The target was a histidine triad (HIT) family protein from Lentzea: MPTTQTCTFCSIAAGEVPAQVVHEWPDAIAIIPPNAVTAGGGHVLVLPRCHVATATEDPTVTGTVAVRAAQLANALGWEHLNMIDNVGADASQTVFHYHRHMVRRRAGDRIQLPWPQEN

The starting nanobody, numbered sequentially along its chain, was: ELQLVESGGGLVQAGGSLTVSCAASGFTSSIDVMGWSRQAPGKERELVAAISRGGNTRYADTVKGRFTISRDNAKNTLYLQMNSLKPEDTAMYYCAAVRWLYRGGDVDVDVYWGQGTQVTVSG

Structure prediction before any mutation:
């Protein structure tokens, strides 16, 4: 049964809704959300074109997204980054179309991680 | 609340030009990407052109070189200049605005649509 009738990320991947696109593959798309997470840019979402709700729903799709994210990081010259999948509402997932965050890092950027950090 | 109102559609002969406009009102300061999508009878809606707040543009292959998207942020108005129009460009043209949200450790996204303006290319 399709769950994509109101999925905005499906509509973006299908080319129905505008987005700032960084790269396209036959199986995935990379888009830029606004820069609220990092100063000066460096946040990209990589998502499959097919609809899976979470990173654990179809591990083959997750593997594809991981490959594309790694390829993109190299093409962008991002030597330091976090790649983050939020799986489920208790892990902060808000849109249930799997999307992997790529977050560029640099010394002193103060982006919080889930474990204690020394200043 | 964000509202989008298109205008400027009409009948034009093949090879002609037309500009459609989209006036945005409401919470316009939070709009990240705007664009034009079109839908011809019996076809799915397709993105024609998009422009980010910073001016980065993207076009469907079928309109590249003929259409130009622009955005006047001071007037909160989106434009689509359409040149060298073909009968295949006949469609209802919808303005779209995309607002990104950050919510507790993840992104969310709202999409707003206008009611559309009809463009009909004869010949």
């Amino acid at each position: 049964m399709p769950t994509t009738q109101t999925c905005t990320f499906c509509s973006i991947a299908a080319g129905e809704v505008p987005a700032q696109v960084v790269h396209e593959w036959p199986d995935a798309i990379a888009i830029i959300p606004p820069n609220a997470v990092t100063a000066g840019g460096g946040h990209v979402l990589v998502l499959p074109r097919c609809h899976v709700a979470t990173a654990t729903e179809d591990p083959t799709v997750t593997g594809t997204v991981a490959v594309r994210a790694a390829q993109l990081a190299n093409a962008l010259g991002w030597e330091h980054l976090n790649m983050i999948d939020n799986v489920g509402a208790d892990a902060s997932q808000t849109v249930f179309h799997y999307h992997r965050h790529m977050v560029r890092r640099r010394a002193g950027d103060r982006i919080q991680l889930p474990w204690p950090q020394e200043n | 609340e964000l509202q989008l109102v298109e205008s400027g559609g009409g009948l034009v002969q093949a090879g002609g030009s037309l500009t459609v406009s989209c006036a945005a009102s409401g919470f316009t300061s939070s709009i990240d990407v705007m664009g034009w999508s079109r839908q011809a009878p019996g076809k799915e809606r397709e993105l024609v052109a998009a422009i980010s707040r910073g001016g980065n543009t993207r076009y469907a292959d079928t309109v590249k070189g003929r259409f130009t998207i622009s955005r006047d942020n001071a007037k909160n108005t989106l434009y689509l200049q359409m040149n060298s129009l073909k009968p295949e460009d006949t469609a209802m043209y919808y303005c779209a605005a995309v607002r990104w949200l950050y919510r507790g450790g993840d992104v969310d996204v709202d999409v707003y649509w206008g009611q559309g303006t009809q463009v009909t290319v004869s010949g």

All structures and outcomes described here were computed, and none was tested in the laboratory.

## Round 1

The nanobody's CDR3 received two swaps, V to P at position 109 and V to A at position 111. The calculation favored the pair, which became the reference for later rounds. P109 kept valine's packing against target T8 and F9, A111 gave up target V17, and both gained backbone hydrogen bonds to T8. A rigid proline and a smaller neighbor may have helped the backbone settle there.

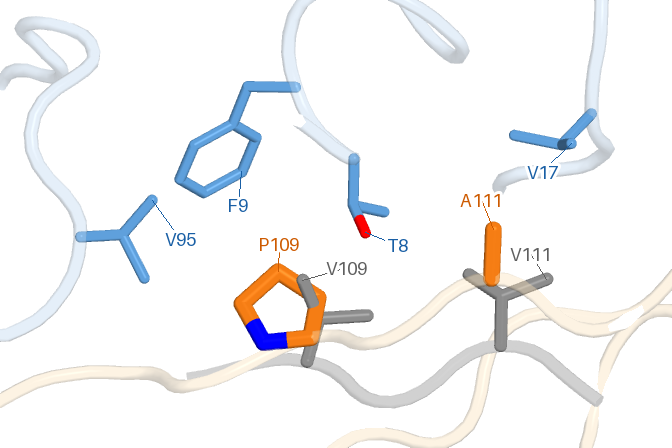
V to P at 109 and V to A at 111, with old side chains gray, new ones orange and target T8, F9 and V17 blue. Each close-up shows one of several predicted models, with close polar atoms joined by dashes; only those that persist from model to model count as bonds in the text.

## Round 2

At the base of CDR3, the swaps were A to L at position 96 and V to S at position 98. They were predicted to be very harmful. A96 had only grazed target V17 and P18, while V98 had rested against T8 and V17. The variant could not be placed reliably, so crowding by leucine and lost hydrophobic contact with serine remain guesses.

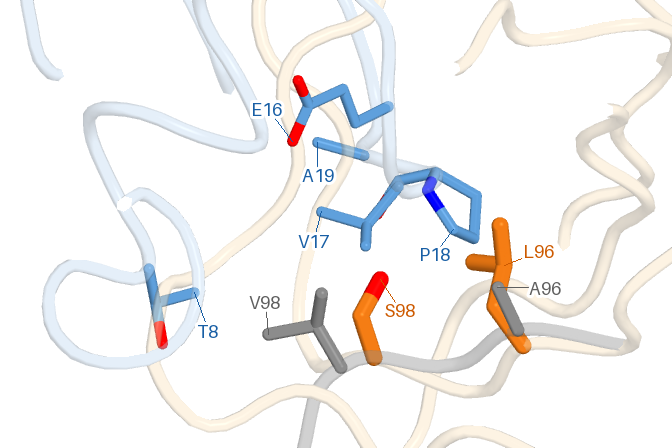
A to L at 96 and V to S at 98, overlaid on the reference pose near target T8, V17 and P18.

## Round 3

Swapping D to R at position 106 and D to N at position 108, both in CDR3, was expected to hurt. D106 had hydrogen-bonded to target N86, H99 and H101, whereas arginine merely lay against S92 and T94. Position 108 stayed peripheral. A long, positive side chain probably suited this polar site less well than a short hydrogen-bond acceptor.

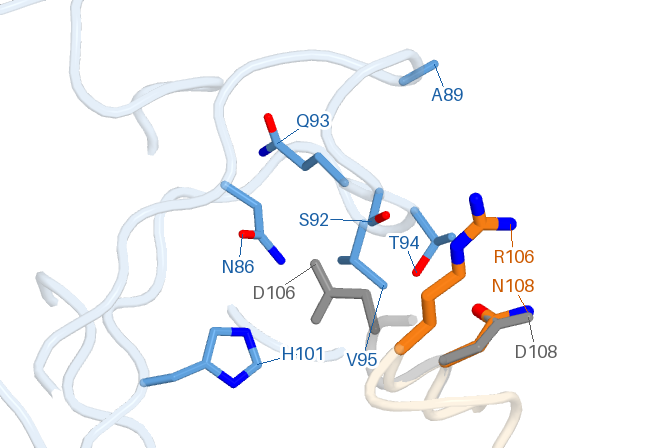
D to R at 106 and D to N at 108, with target N86, S92, T94 and H101.

## Round 4

This round paired W to I at position 100 with V to L at position 107 in CDR3. By the model, binding became far less likely. W100 had covered a hydrophobic patch formed by target F9, I12, I31, P33, P34 and L45, part of which V107 shared. No dependable pose emerged, perhaps because isoleucine could not replace the broad ring, though leucine may also have fitted poorly.

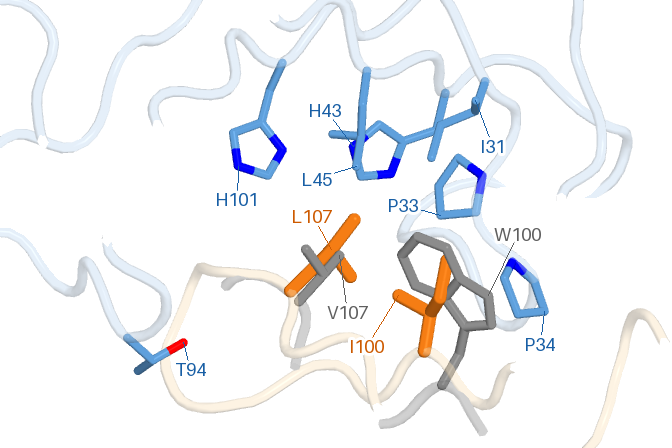
W to I at 100 and V to L at 107, near target I31, P33, P34 and L45.

## Round 5

W to I at position 100 was next combined with P to Q at position 109, and the calculation strongly disfavored the result. Both original residues had touched target F9, so the swaps may have undermined adjoining parts of one patch. The variant's placement was too uncertain to show new contacts.

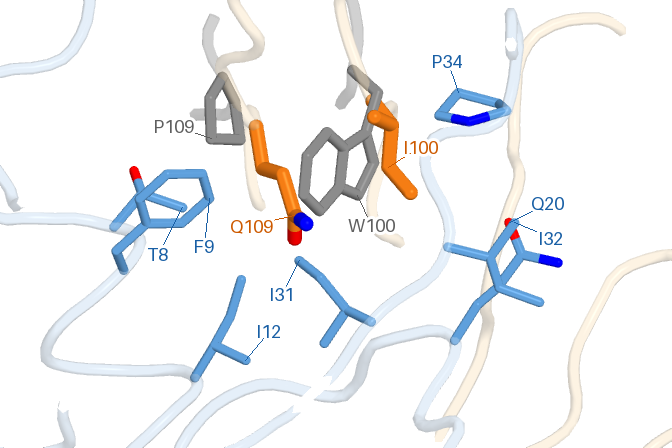
W to I at 100 and P to Q at 109, with target T8, F9, I31 and P34.

## Round 6

V to Y at position 33 in CDR1 came with W to I at position 100. Together they were predicted to be harmful. Tyrosine kept valine's contacts with target P18 and Q20, reached A19, and hydrogen-bonded to Q20 and the I32 backbone. Isoleucine, however, retained only target P33 and P34 from tryptophan's patch. That loss plausibly outweighed the gains in CDR1.

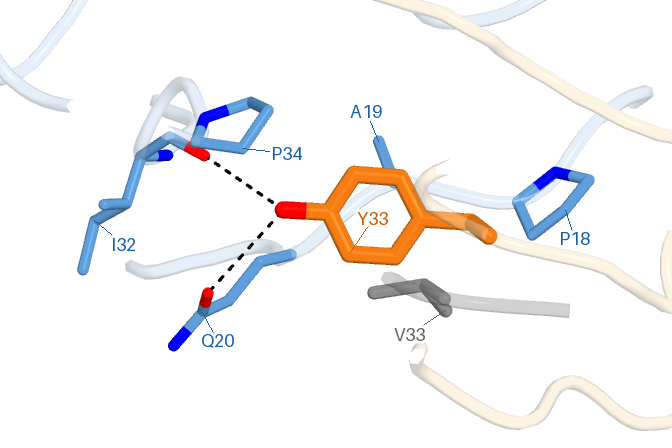
V to Y at 33, beside target P18, A19, Q20 and I32.

## Round 7

With G to S at position 104 and P to Y at position 109 in CDR3, the nanobody was much less likely to bind, by the model. The backbones of G104 and P109 had bonded to target S92 and T8, respectively. The variant had no trustworthy pose. Serine may have restricted the loop's shape, or tyrosine may have been too bulky.

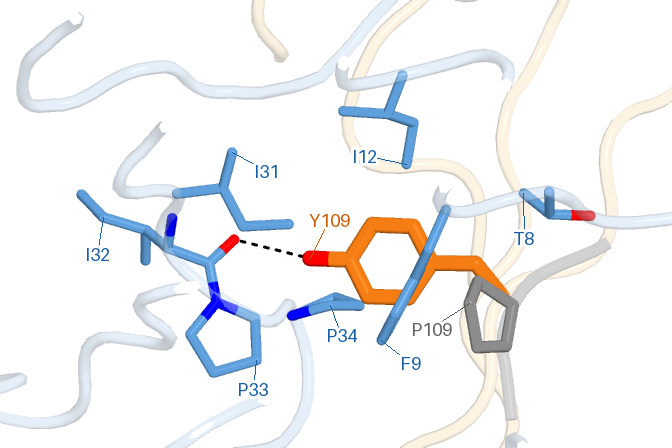
P to Y at 109, with target T8, F9 and I12.

## Round 8

The swaps were D to S at position 32 in CDR1 and A to S at position 97 in CDR3. The calculation disfavored them. Position 32 packed more closely against target P34, while position 97 still only skimmed P18. Farther away, binder D106 lost its bond to target N86, and binder V107 lost its hold on target F9 and T94. Contacts at the swapped positions did not explain the outcome.

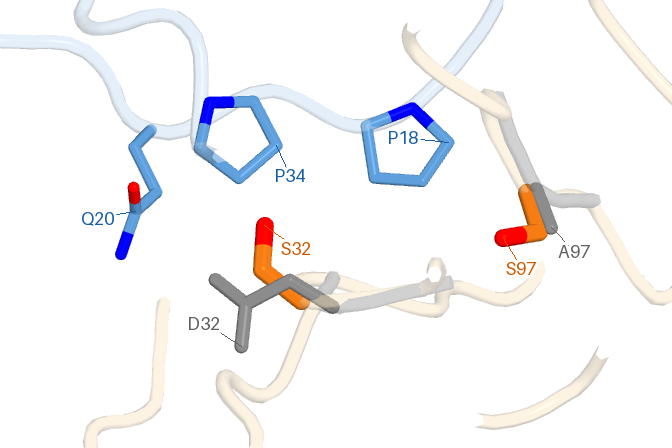
D to S at 32 and A to S at 97, near target P18, Q20 and P34.

## Round 9

In CDR3, Y to R at position 102 and D to S at position 106 were expected to hurt badly. Position 102 traded packing against target V37 for a hydrogen bond to the N35 backbone. Serine lost aspartate's bonds to target N86, H99 and H101, and binder G104 and V107 lost their backbone bonds too. As in round 3, aspartate appeared to anchor the surrounding loop.

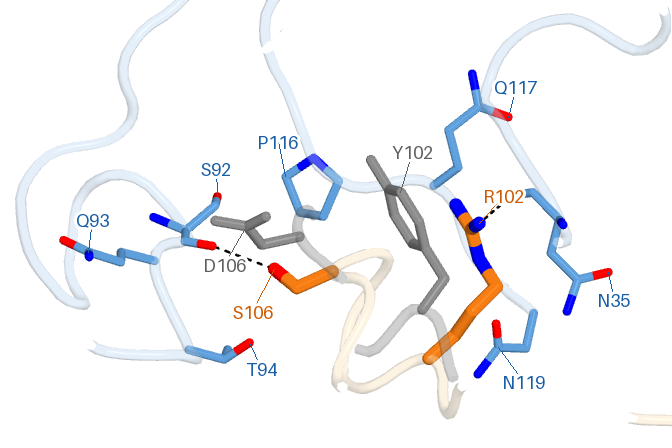
Y to R at 102 and D to S at 106, with target N35, S92 and T94.

## Round 10

Next came V to I at position 98 and Y to P at position 102, a CDR3 pair predicted to be harmful. Isoleucine kept target V17 and exchanged T8 for I12. Proline lost tyrosine's contact with target V37 and found no lasting replacement. Binder G104 also lost its bond to target S92, suggesting that proline's constrained backbone may have distorted the loop.

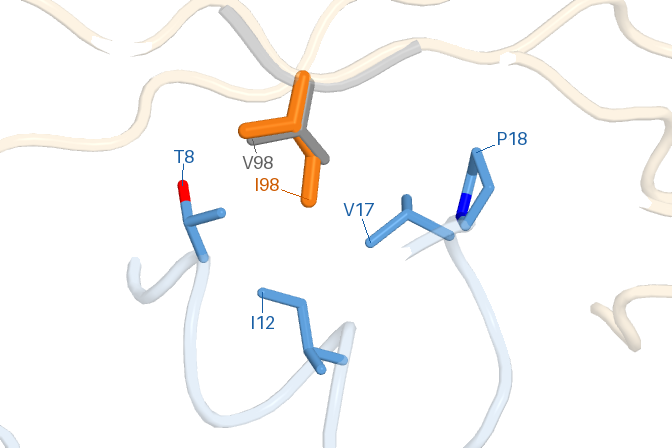
V to I at 98, among target T8, I12, V17 and P18.

## Round 11

CDR3 took D to F at position 106 and D to L at position 110, and the model rated binding less likely. Position 110 remained at the fringe of target T8. Phenylalanine leaned on target S92 and T94 but could not reproduce aspartate's hydrogen bonds. Hydrophobic bulk seemed a poor substitute for that polar match.

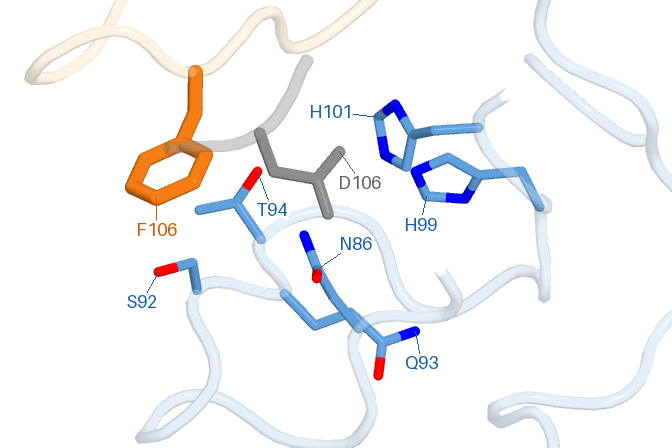
D to F at 106, with target N86, S92, T94, H99 and H101.

## Round 12

V to F at position 33 in CDR1 accompanied R to V at position 103 in CDR3. The pair was expected to help and was carried into the reference. Phenylalanine kept target P18 and Q20 and added A19 and P34. V103 packed against target T94, which arginine had only brushed. The aromatic ring probably covered its surface more fully, this time with binder W100 intact, although either swap could have supplied the gain.

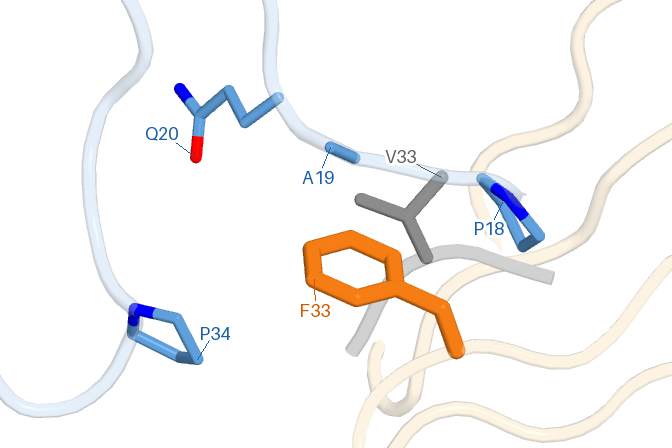
V to F at 33, beside target P18, A19, Q20 and P34.

## Round 13

R to N at position 58 in CDR2 and A to V at position 111 in CDR3 were predicted to be harmless but no improvement, so the reference stood. Asparagine lost arginine's bond to the target A19 backbone. Valine regained target V17 while giving up its packing and backbone bond with T8. These contacts appeared dispensable, or their changes offset each other.

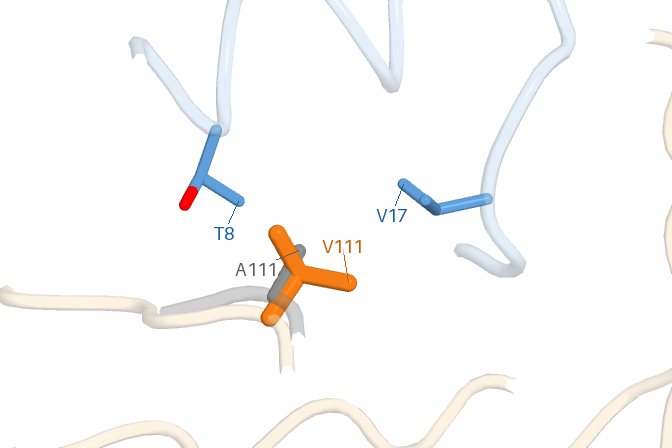
A to V at 111, near target T8 and V17.

## Round 14

The CDR3 swaps were V to A at position 107 and D to E at position 110. The calculation neither favored nor disfavored them, and they were not kept. Alanine lost valine's packing against target F9 and L45 and its backbone bond to T94, while position 110 stayed marginal. Binder D106 lost its bond to target N86 but gained bonds to T94, which may have compensated.

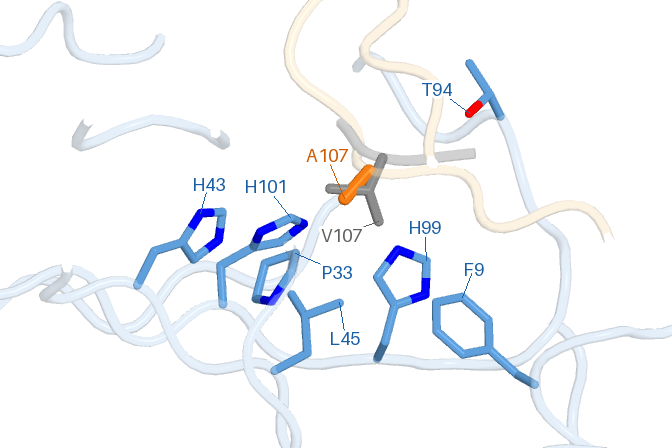
V to A at 107, with target F9, L45 and T94.

## Round 15

Changing D to Y at position 108 and P to L at position 109 in CDR3 was expected to hurt greatly. D108 had lain against target V95, and P109 against T8 and F9. The model found no convincing arrangement for the variant. As with glutamine and tyrosine, a larger residue at 109 may have fitted badly, but each came with a second swap.

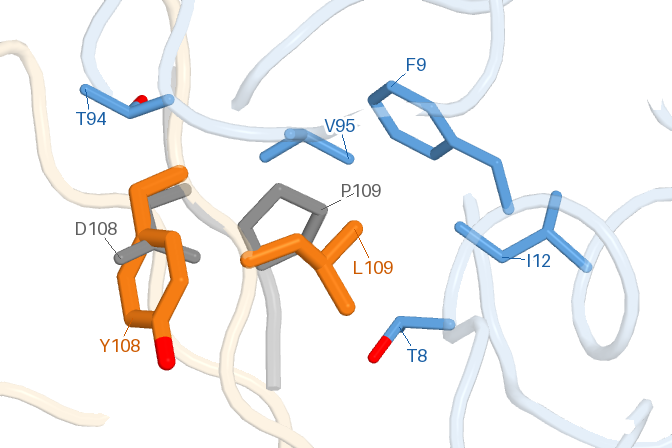
D to Y at 108 and P to L at 109, near target T8, F9 and V95.

## Round 16

L to R at position 101 was joined by D to E at position 108, both in CDR3. Predicted to be helpful, they entered the reference. Neither residue at 101 made a persistent target contact, and glutamate rested against target V95 just as aspartate had. The contacts therefore left this gain unexplained.

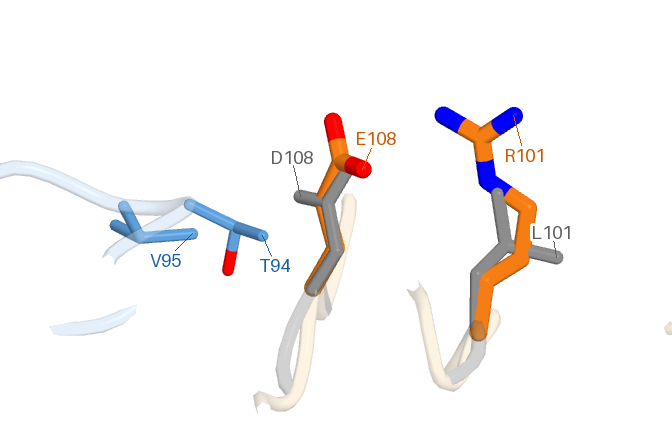
L to R at 101 and D to E at 108, with target T94 and V95.

## Round 17

CDR3 received G to N at position 104 and P to N at position 109. The calculation disfavored this variant. The backbone bonds to target S92 and T8 survived, as did packing on T8 and F9, although binder F33 lost target Q20 and binder D106 no longer packed against target T94. Glycine and proline may have mattered for loop shape, which contacts alone do not capture.

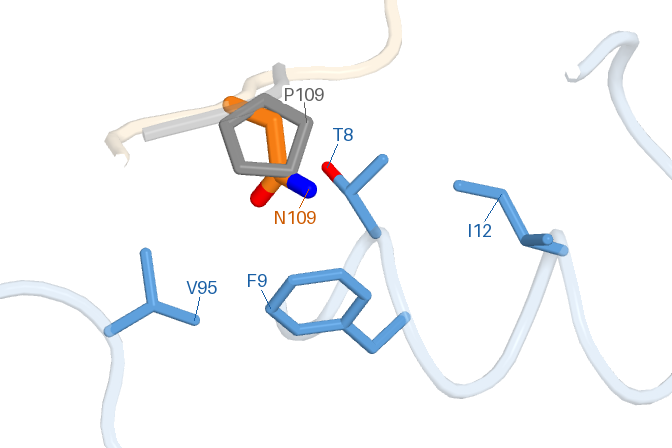
P to N at 109, beside target T8, F9 and I12.

## The final design and the target's preferences

The best design came from round 16 and was, by the model, far more likely to bind than the start. Its new residues were F33, R101, V103, E108, P109 and A111, giving this sequence: ELQLVESGGGLVQAGGSLTVSCAASGFTSSIDFMGWSRQAPGKERELVAAISRGGNTRYADTVKGRFTISRDNAKNTLYLQMNSLKPEDTAMYYCAAVRWRYVGGDVEPDAYWGQGTQVTVSG

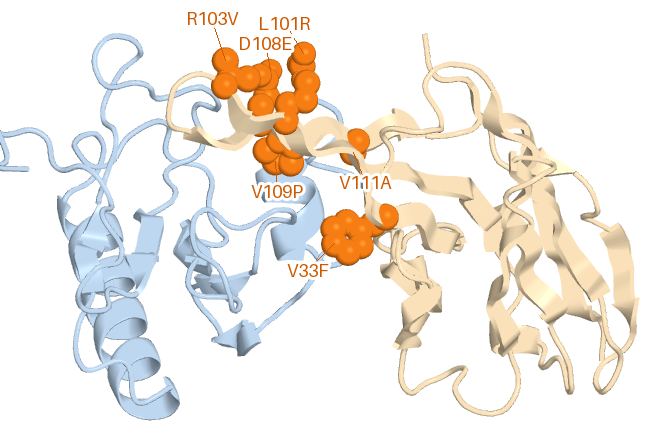
The final complex, with the target pale blue, the binder pale orange and side chains that differ from the start as orange spheres.

The predictions favored a binder whose CDR3 combined a hydrophobic anchor with a polar one. Position 100 called for a broad aromatic side chain, with tryptophan covering target F9, I31, P33, P34 and L45. Position 106 called for a short acceptor, with aspartate bonding to target N86, H99 and H101. Around these anchors, the preferred designs had glycine at 104 beside target S92, compact proline at 109 against target T8 and F9, and valine at 98 against target V17 and P18.

Phenylalanine at 33 with valine at 103 extended the packing, and arginine at 101 with glutamate at 108 was also favored. Positions 58, 107, 110 and 111 tolerated some change. Because all swaps came in pairs, preferences for single positions remain inferences. With that caution, the predictions argued against shrinking binder W100, replacing D106, adding a side chain at 104, or putting a bulky residue at 109.